Target, the bacterial toxin HicA: MTSFKPKEVVKILRKLGFTEKRQKGSHLIMYNPNSNITIPVPMHSKDLKKGLLKGIIKDAESTEKEFLKLK

Starting nanobody, numbered sequentially rather than by an antibody scheme: QVQLQESGGGLVQAGGSLRLSCAASGSTSGIELMGWYRQAPGKQREFVAISGDGDAEYAGSVKGRFTISRDNAKNTVYLQMNSLEPEDTAVYYCNVLDPDDQYWGQGTQVTVSA

Structure prediction before any mutation:
């Protein structure tokens, strides 16, 4: 699985209609008002672990292919 | 590693209430967020609520009916579910996040009869 950093994921989620709702500790809460989906994203400088990234992609109702296109 | 133990699920009639609990054990010092997701048969897992330090976020569909709370001394998160509707029927999963990873419980079934 291709690696993504938290800021890249936030940018992709914004392109998918998510907005930044609130920071909670090291996590940024992203919210899509059209789908009513909420996704916490850890805001560190390292690549996201594969399991966490896979969960985010699934929760965003997206695919790895779509995330790669929007990177 | 964090281990999660959920409890409190069951069968309840519409309009009723349940309280879910999830206790975290193991490497708990790094836990930042604790929360709940749910998955109904044939549907994608959906966010329900998440609690950080002193505040909470809720899915729109449960806001005003569900209340999340934490006992940090016990590393336990609770979900008080009031005014339950048949649409709330799902397996409820405890979710715990540290800065690097997330952990899931095994789930507890909540069934709301009409």
């Amino acid at each position: 699985m291709t690696s993504f950093k938290p800021k890249e994921v936030v940018k992709i989620l914004r392109k998918l209609g998510f907005t930044e709702k609130r920071q909670k500790g090291s996590h940024l809460i992203m919210y899509n008002p059209n789908s009513n989906i909420t996704i916490p994203v850890p805001m560190h400088s390292k690549d996201l672990k594969k399991g966490l990234l896979k969960g985010i992609i699934k929760d965003a109702e997206s695919t790895e292919k779509e995330f790669l296109k929007l990177k | 590693q964090v281990q999660l133990q959920e409890s409190g699920g069951g069968l309840v009639q519409a309009g009723g209430s349940l309280r879910l609990s999830c206790a975290a054990s193991g490497s708990t010092s790094g836990i930042e967020l604790m929360g709940w997701y749910r998955q109904a048969p044939g549907k994608q897992r959906e966010f329900v609520a998440i609690s950080g330090d002193g505040d909470a976020e809720y899915a729109g569909s449960v806001k005003g009916r569900f209340t999340i709370s934490r006992d940090n001394a016990k590393n336990t998160v609770y979900l008080q579910m009031n005014s339950l509707e048949p649409e709330d029927t799902a397996v409820y999963y405890c979710n715990v996040l540290d800065p690097d990873d997330q952990y899931w419980g095994q789930g507890t079934q909540v069934t709301v009869s009409a």

Every structure here, and every gain or loss in binding, was a computational estimate rather than a measurement.

## Mutant 1

The nanobody first received Leu33Trp + Glu57Trp + Asp100Gln. Leu33 in CDR1 had rested against HicA Lys24 and His27, Glu57 in CDR2 had formed salt bridges with HicA Lys21, Arg22 and Lys24, and Asp100 in CDR3 had only grazed the target.

The modelled interface deteriorated, so the starting design remained the template for further changes. No reliable pose emerged, but removing an acid from a basic patch was a plausible cost.

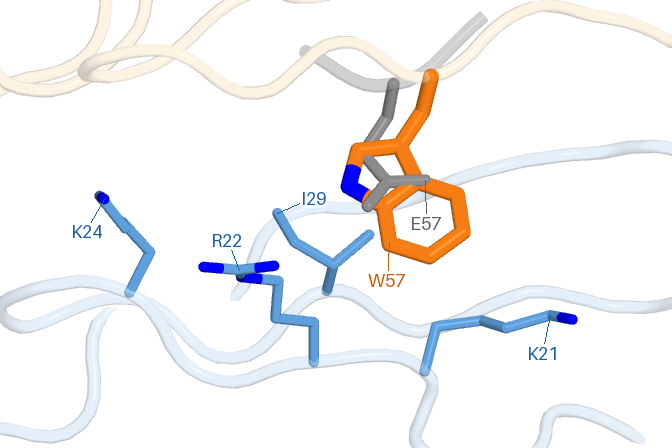
Glu57Trp beside HicA Lys21, Arg22, Lys24 and Ile29, with the old side chain gray, the new one orange and target residues blue. The close-ups each come from a single predicted structure, whose polar contacts are dashed; the text counts only contacts that most of the models share.

## Mutant 2

Asp53Tyr + Glu57Asp altered CDR2, where Asp53 had no lasting contact and Glu57 paired with the target's basic patch.

The pair was predicted to improve binding and became the template. Tyr53 lay against HicA Lys24 and Gly25, Asp57 preserved the salt bridges, and the binder's Gly52 backbone gained a hydrogen bond to HicA Lys24. The added ring, the shorter acid or both may have seated the loop more closely.

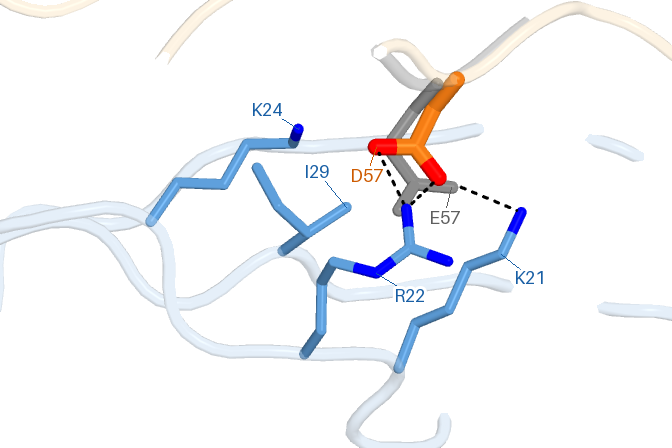
Glu57Asp beside HicA Lys21, Arg22 and Lys24.

## Mutant 3

Next came Glu32Ser + Tyr53Leu + Pro99Asn. Glu32 in CDR1 had hydrogen-bonded to HicA Ser26 and His27, Tyr53 had covered HicA Lys24 and Gly25, and Pro99 in CDR3 had made only glancing contacts.

The modelled interface deteriorated sharply, leaving the binder's placement uncertain. Serine was perhaps too short to reach the glutamate's partners, although the other changes could also have contributed.

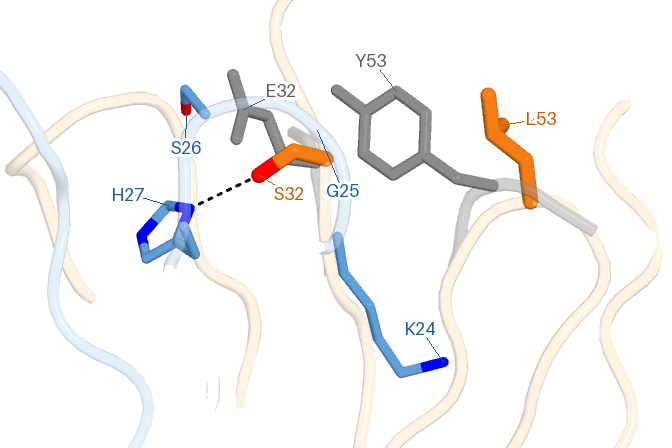
Glu32Ser and Tyr53Leu beside HicA Lys24, Gly25, Ser26 and His27.

## Mutant 4

Leu33Thr + Tyr53Ser + Asp100Glu shrank two side chains that touched HicA Lys24 and lengthened an acid that brushed HicA His44, Lys49 and Leu52.

These changes were predicted to impair binding severely. No dependable pose was found; the small polar replacements probably offered too little surface to the lysine's hydrocarbon stem.

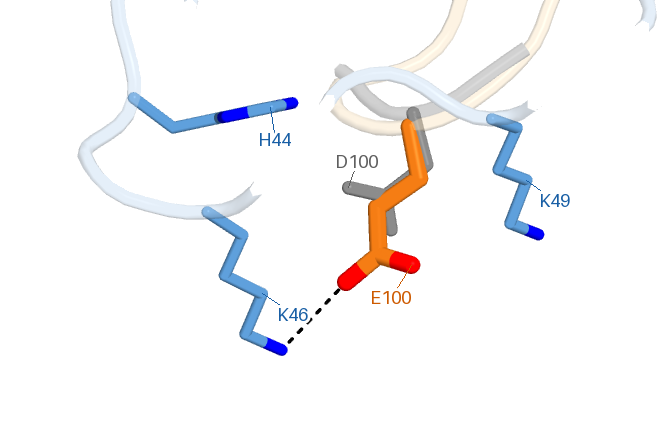
Asp100Glu near HicA His44, Lys46 and Lys49.

## Mutant 5

Glu32Val + Asp100Phe made two acids hydrophobic. The first had bonded to HicA Ser26 and His27, whereas the second had hardly met the target.

A large deterioration of the modelled interface followed, and the new contacts could not be assigned. Valine's side chain cannot accept hydrogen bonds, which may explain part of the loss.

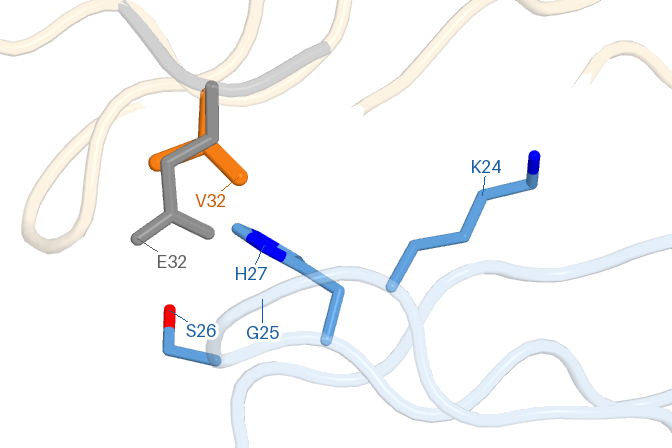
Glu32Val, laid onto the template's pose, beside HicA Ser26 and His27.

## Mutant 6

Thr28Ser + Pro99Gly changed a CDR1 residue without steady contacts and a proline that skimmed HicA Ser26, His27, Pro42 and His44.

The combination was predicted to impair binding, and its pose was uncertain. Such faint original contacts did not explain the result, though glycine may have loosened CDR3.

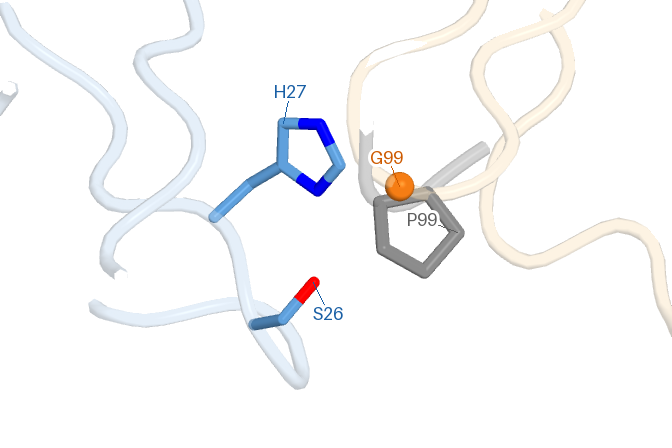
Pro99Gly near HicA Ser26 and His27.

## Mutant 7

In Leu33Tyr + Asp101Gln, the leucine had touched HicA Lys24 and His27, and the CDR3 aspartate had formed a salt bridge with HicA Lys49.

The modelled interface deteriorated greatly, with no trustworthy pose. Tyrosine may have been too bulky for the leucine's site, but its effect could not be separated from the loss of the acid.

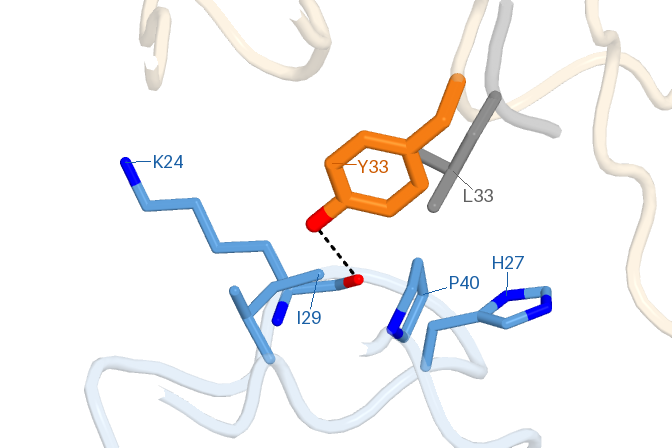
Leu33Tyr among HicA Lys24, His27, Ile29 and Pro40.

## Mutant 8

Leu33Glu + Asp55Arg put a charge in the same leucine's place and reversed another in CDR2. Asp55 had formed salt bridges with HicA Arg22 and Lys24, and its backbone had bonded to that lysine.

Predicted binding was strongly impaired, and the binder could not be placed with confidence. Burying a carboxylate at position 33 may have been costly; the charge reversal's share was unknown.

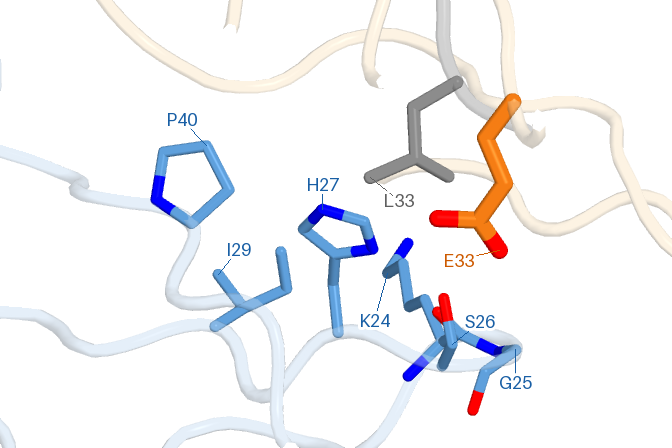
Leu33Glu among HicA Lys24, His27, Ile29 and Pro40.

## Mutant 9

Leu97Gln + Gln102Arg altered CDR3, where Leu97 had leaned on HicA His27 and Pro40, and Gln102 on HicA Leu52.

The modelled interface improved, and both changes entered the template. Arg102 still touched HicA Leu52, while adding a salt bridge to Asp59 in the same target helix and a hydrogen bond to the HicA Pro40 backbone. Gln97 kept contact with that proline, which the binder's Leu33 now also reached. In CDR2, Asp57 gained packing contacts while Gly52 and Tyr53 lost their partners. Arginine's reach and charge offered a likely explanation, although neither change was tested alone.

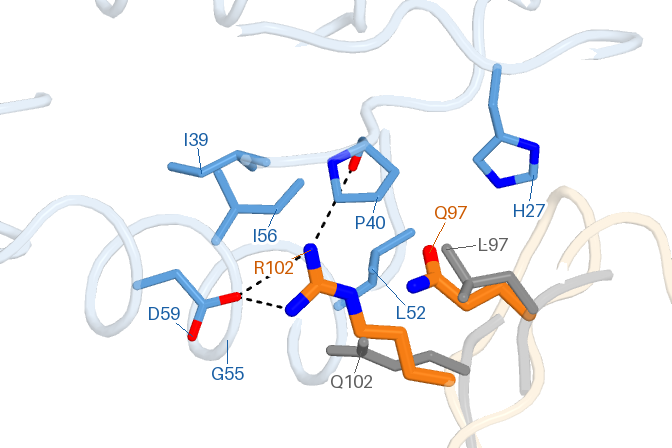
Leu97Gln and Gln102Arg beside HicA His27, Pro40, Leu52 and Asp59.

## Mutant 10

Glu32Asn + Asp101Asn substituted neutral amides for the acid bonded to HicA Ser26 and His27 and the acid paired with HicA Lys49.

This was predicted to impair binding greatly. Both asparagines made only faint contact, and the binder's Asp98 backbone lost its hydrogen bond to HicA His27. Tyr53 regained its contacts, but apparently these could not make up for the missing polar network.

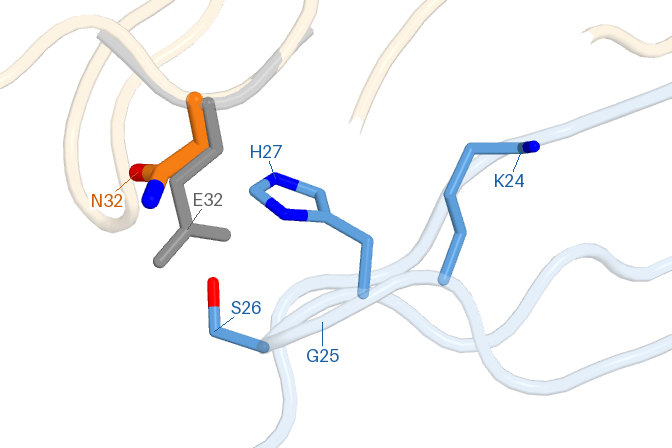
Glu32Asn beside HicA Ser26 and His27.

## Mutant 11

Asp55Arg + Pro99Arg + Asp101Trp removed the acids paired with HicA Lys24 and Lys49, along with a proline whose backbone bonded to HicA His44.

The modelled interface improved, making this mutant the template. Arg99 retained the backbone bond and reached HicA Ser26, while Trp101 lay against HicA Lys49. Arg55 sat near the like charge of HicA Arg22, yet its backbone bonded to HicA Lys24. The binder's Gly52 and Tyr53 also re-engaged that lysine, and its Gln44 settled against HicA Lys58.

Added packing and backbone bonds seemingly outweighed the lost salt bridges. Because Asp55Arg was tolerated here, Leu33Glu became the stronger suspect in mutant 8.

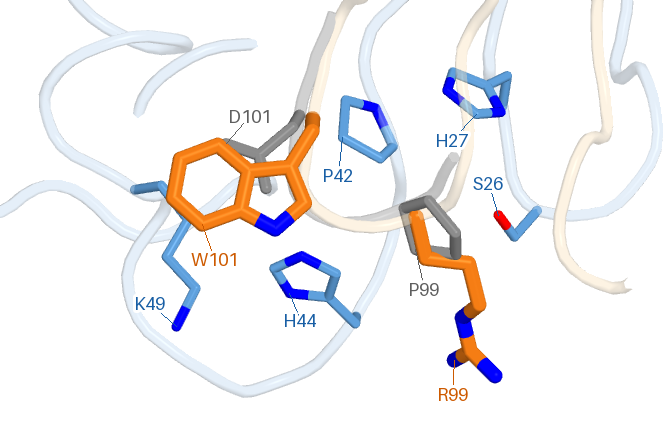
Pro99Arg and Asp101Trp beside HicA Ser26, His44 and Lys49.

## Mutant 12

Arg55Asp + Asp57Glu + Gln97Leu restored three starting residues. Arg55 and Asp57 had faced the target's basic patch, and Gln97 had touched HicA Pro40.

The modelled interface deteriorated steeply. Asp55 and Glu57 both formed salt bridges to the patch, and Leu97 recovered its contact with HicA His27. However, Gly52 lost its bond to HicA Lys24, and Leu33 and Gln44 no longer rested on HicA Pro40 and Lys58, respectively. Close overall fit appeared to matter more than additional charge pairs.

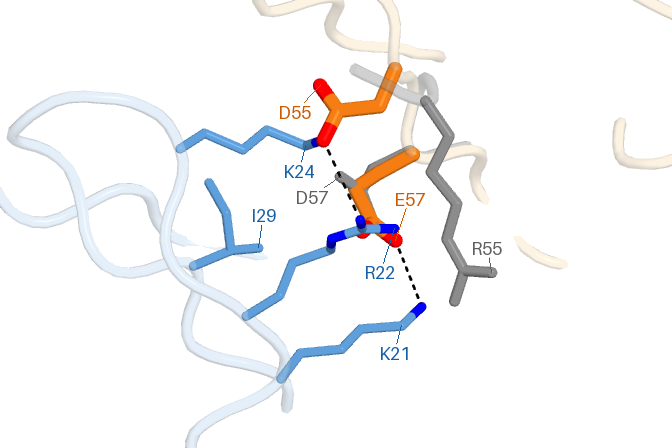
Arg55Asp and Asp57Glu beside HicA Lys21, Arg22 and Lys24.

## Mutant 13

Gly52Trp + Asp100Trp introduced two large rings. The Gly52 backbone had bonded to HicA Lys24, while Asp100 by now formed a salt bridge with HicA Lys46 and touched HicA Lys49.

A severe impairment of binding was predicted, without a reliable pose. Crowding at the glycine's site, loss of the salt bridge or both could have been responsible.

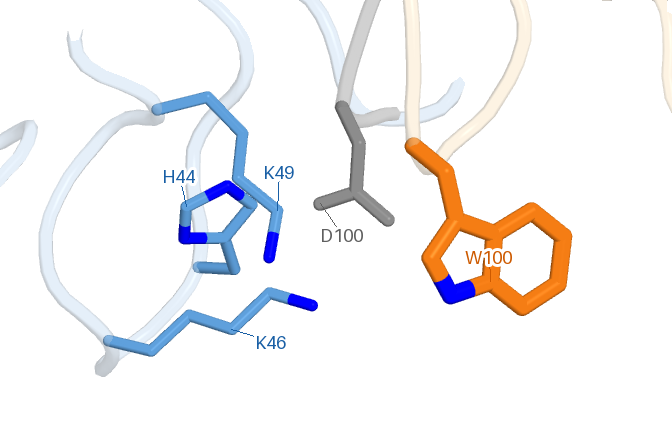
Asp100Trp, laid onto the template's pose, near HicA His44, Lys46 and Lys49.

## Mutant 14

Arg99Trp + Arg102Gly replaced both CDR3 arginines. Arg99 had contacted HicA Ser26 and His44, and Arg102 had spanned HicA Pro40, Leu52 and Asp59.

The modelled interface deteriorated drastically, and no clear arrangement emerged. Glycine could supply none of the side-chain contacts of Arg102, a likely cost whatever the tryptophan did.

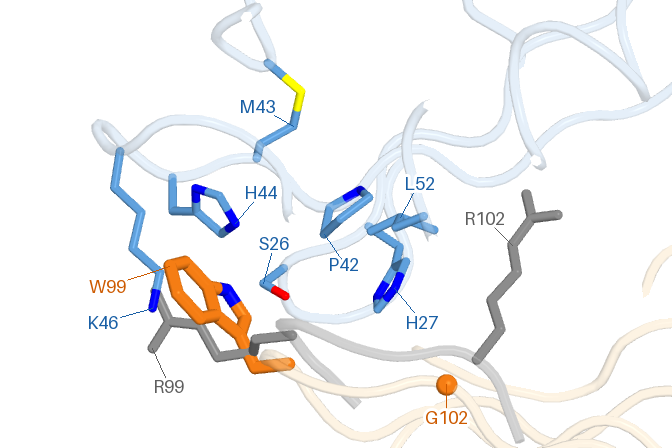
Arg99Trp and Arg102Gly, laid onto the template's pose, near HicA Ser26, His44 and Leu52.

## Mutant 15

Glu32Asn + Arg102Tyr changed the hydrogen-bond partner of HicA Ser26 and His27 together with the salt-bridge partner of HicA Asp59.

The pair was predicted to impair binding heavily. Its pose was unresolved, but asparagine had already failed to keep the glutamate's bonds in mutant 10, and tyrosine lacked arginine's charge, so both sites probably suffered.

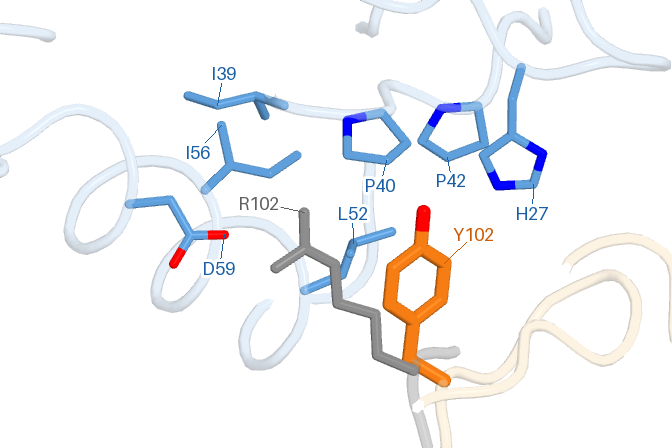
Arg102Tyr, laid onto the template's pose, beside HicA Pro40, Leu52 and Asp59.

## Mutant 16

Leu33Thr + Asp57Glu shortened the residue nestled against HicA Lys24, His27 and Pro40 and lengthened the acid at the basic patch.

The modelled interface deteriorated sharply and gave no dependable contacts. Since neither change altered charge, the result suggested that shape mattered at one or both positions.

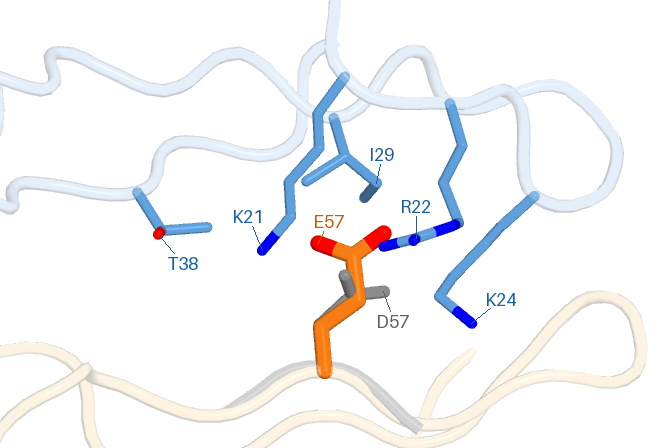
Asp57Glu, laid onto the template's pose, beside HicA Lys21, Arg22 and Lys24.

## Mutant 17

Tyr53Trp + Arg55Tyr + Asp57Gln rebuilt CDR2. All three old residues had contacted HicA Lys24, and Asp57 had also paired with HicA Lys21 and Arg22.

Predicted binding was greatly impaired, and the binder adopted a different pose. Trp53 met HicA Glu20, Arg22, Gln23 and Leu28; Tyr55 met HicA Arg14 and Thr19; and Gln57 met HicA Arg14, Gly17 and Phe18. Without an acid at position 57, the loop may have lost its anchor on the basic patch.

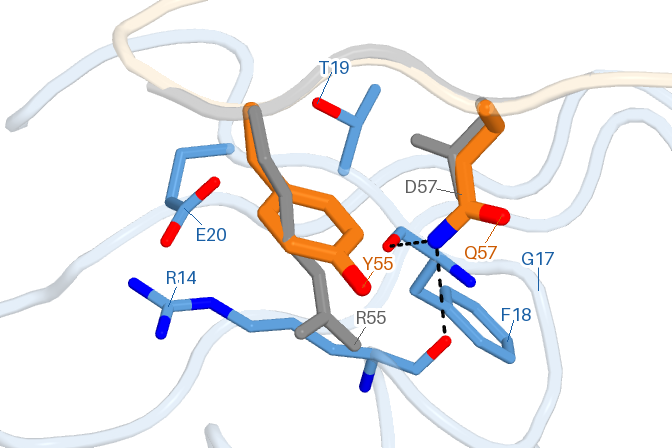
Arg55Tyr and Asp57Gln near HicA Arg14, Gly17, Phe18 and Thr19, with the template laid onto the new pose.

## What the predictions favored

Mutant 11 was the best design, carrying Asp53Tyr + Asp55Arg + Glu57Asp + Leu97Gln + Pro99Arg + Asp101Trp + Gln102Arg. Its modelled interface was greatly improved over the start, although predicted with only moderate confidence.

Final sequence: QVQLQESGGGLVQAGGSLRLSCAASGSTSGIELMGWYRQAPGKQREFVAISGYGRADYAGSVKGRFTISRDNAKNTVYLQMNSLEPEDTAVYYCNVQDRDWRYWGQGTQVTVSA

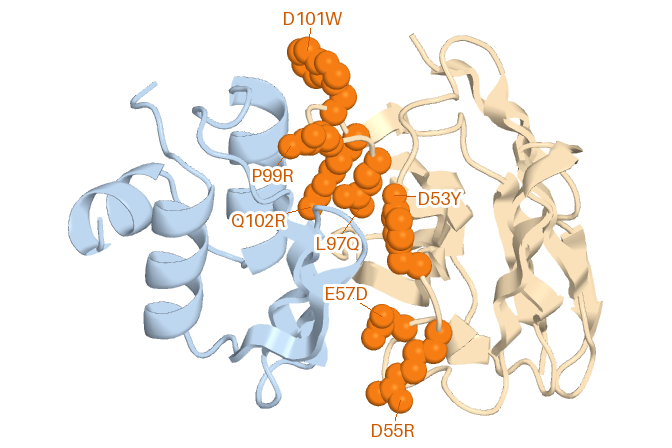
The final complex, with HicA pale blue, the nanobody pale orange and side chains that differ from the start as orange spheres.

Because changes always came in groups, preferences at single positions remained inferences. In CDR1, the predictions favored Glu32 for hydrogen bonds to HicA Ser26 and His27, and the medium-sized, hydrophobic Leu33 against HicA Lys24, His27 and Pro40. In CDR2, they favored the short acid Asp57 facing HicA Lys21, Arg22 and Lys24, supported by a small Gly52 and an aromatic Tyr53.

In CDR3, they favored the long, basic Arg102 reaching HicA Asp59 and the acidic Asp100 near HicA Lys46, accompanied by Gln97, Arg99 and Trp101. Framework residues Gln44, Arg45 and Phe47, never varied, met HicA Lys58, Asp59 and Thr38, respectively.

The predictions argued against shorter, neutral residues at binder position 32, aromatic or polar ones at 33, bulk at 52, and loss of charge at 57, 100 or 102. Salt bridges at 55 and 101 appeared dispensable when packing and backbone hydrogen bonds took their place.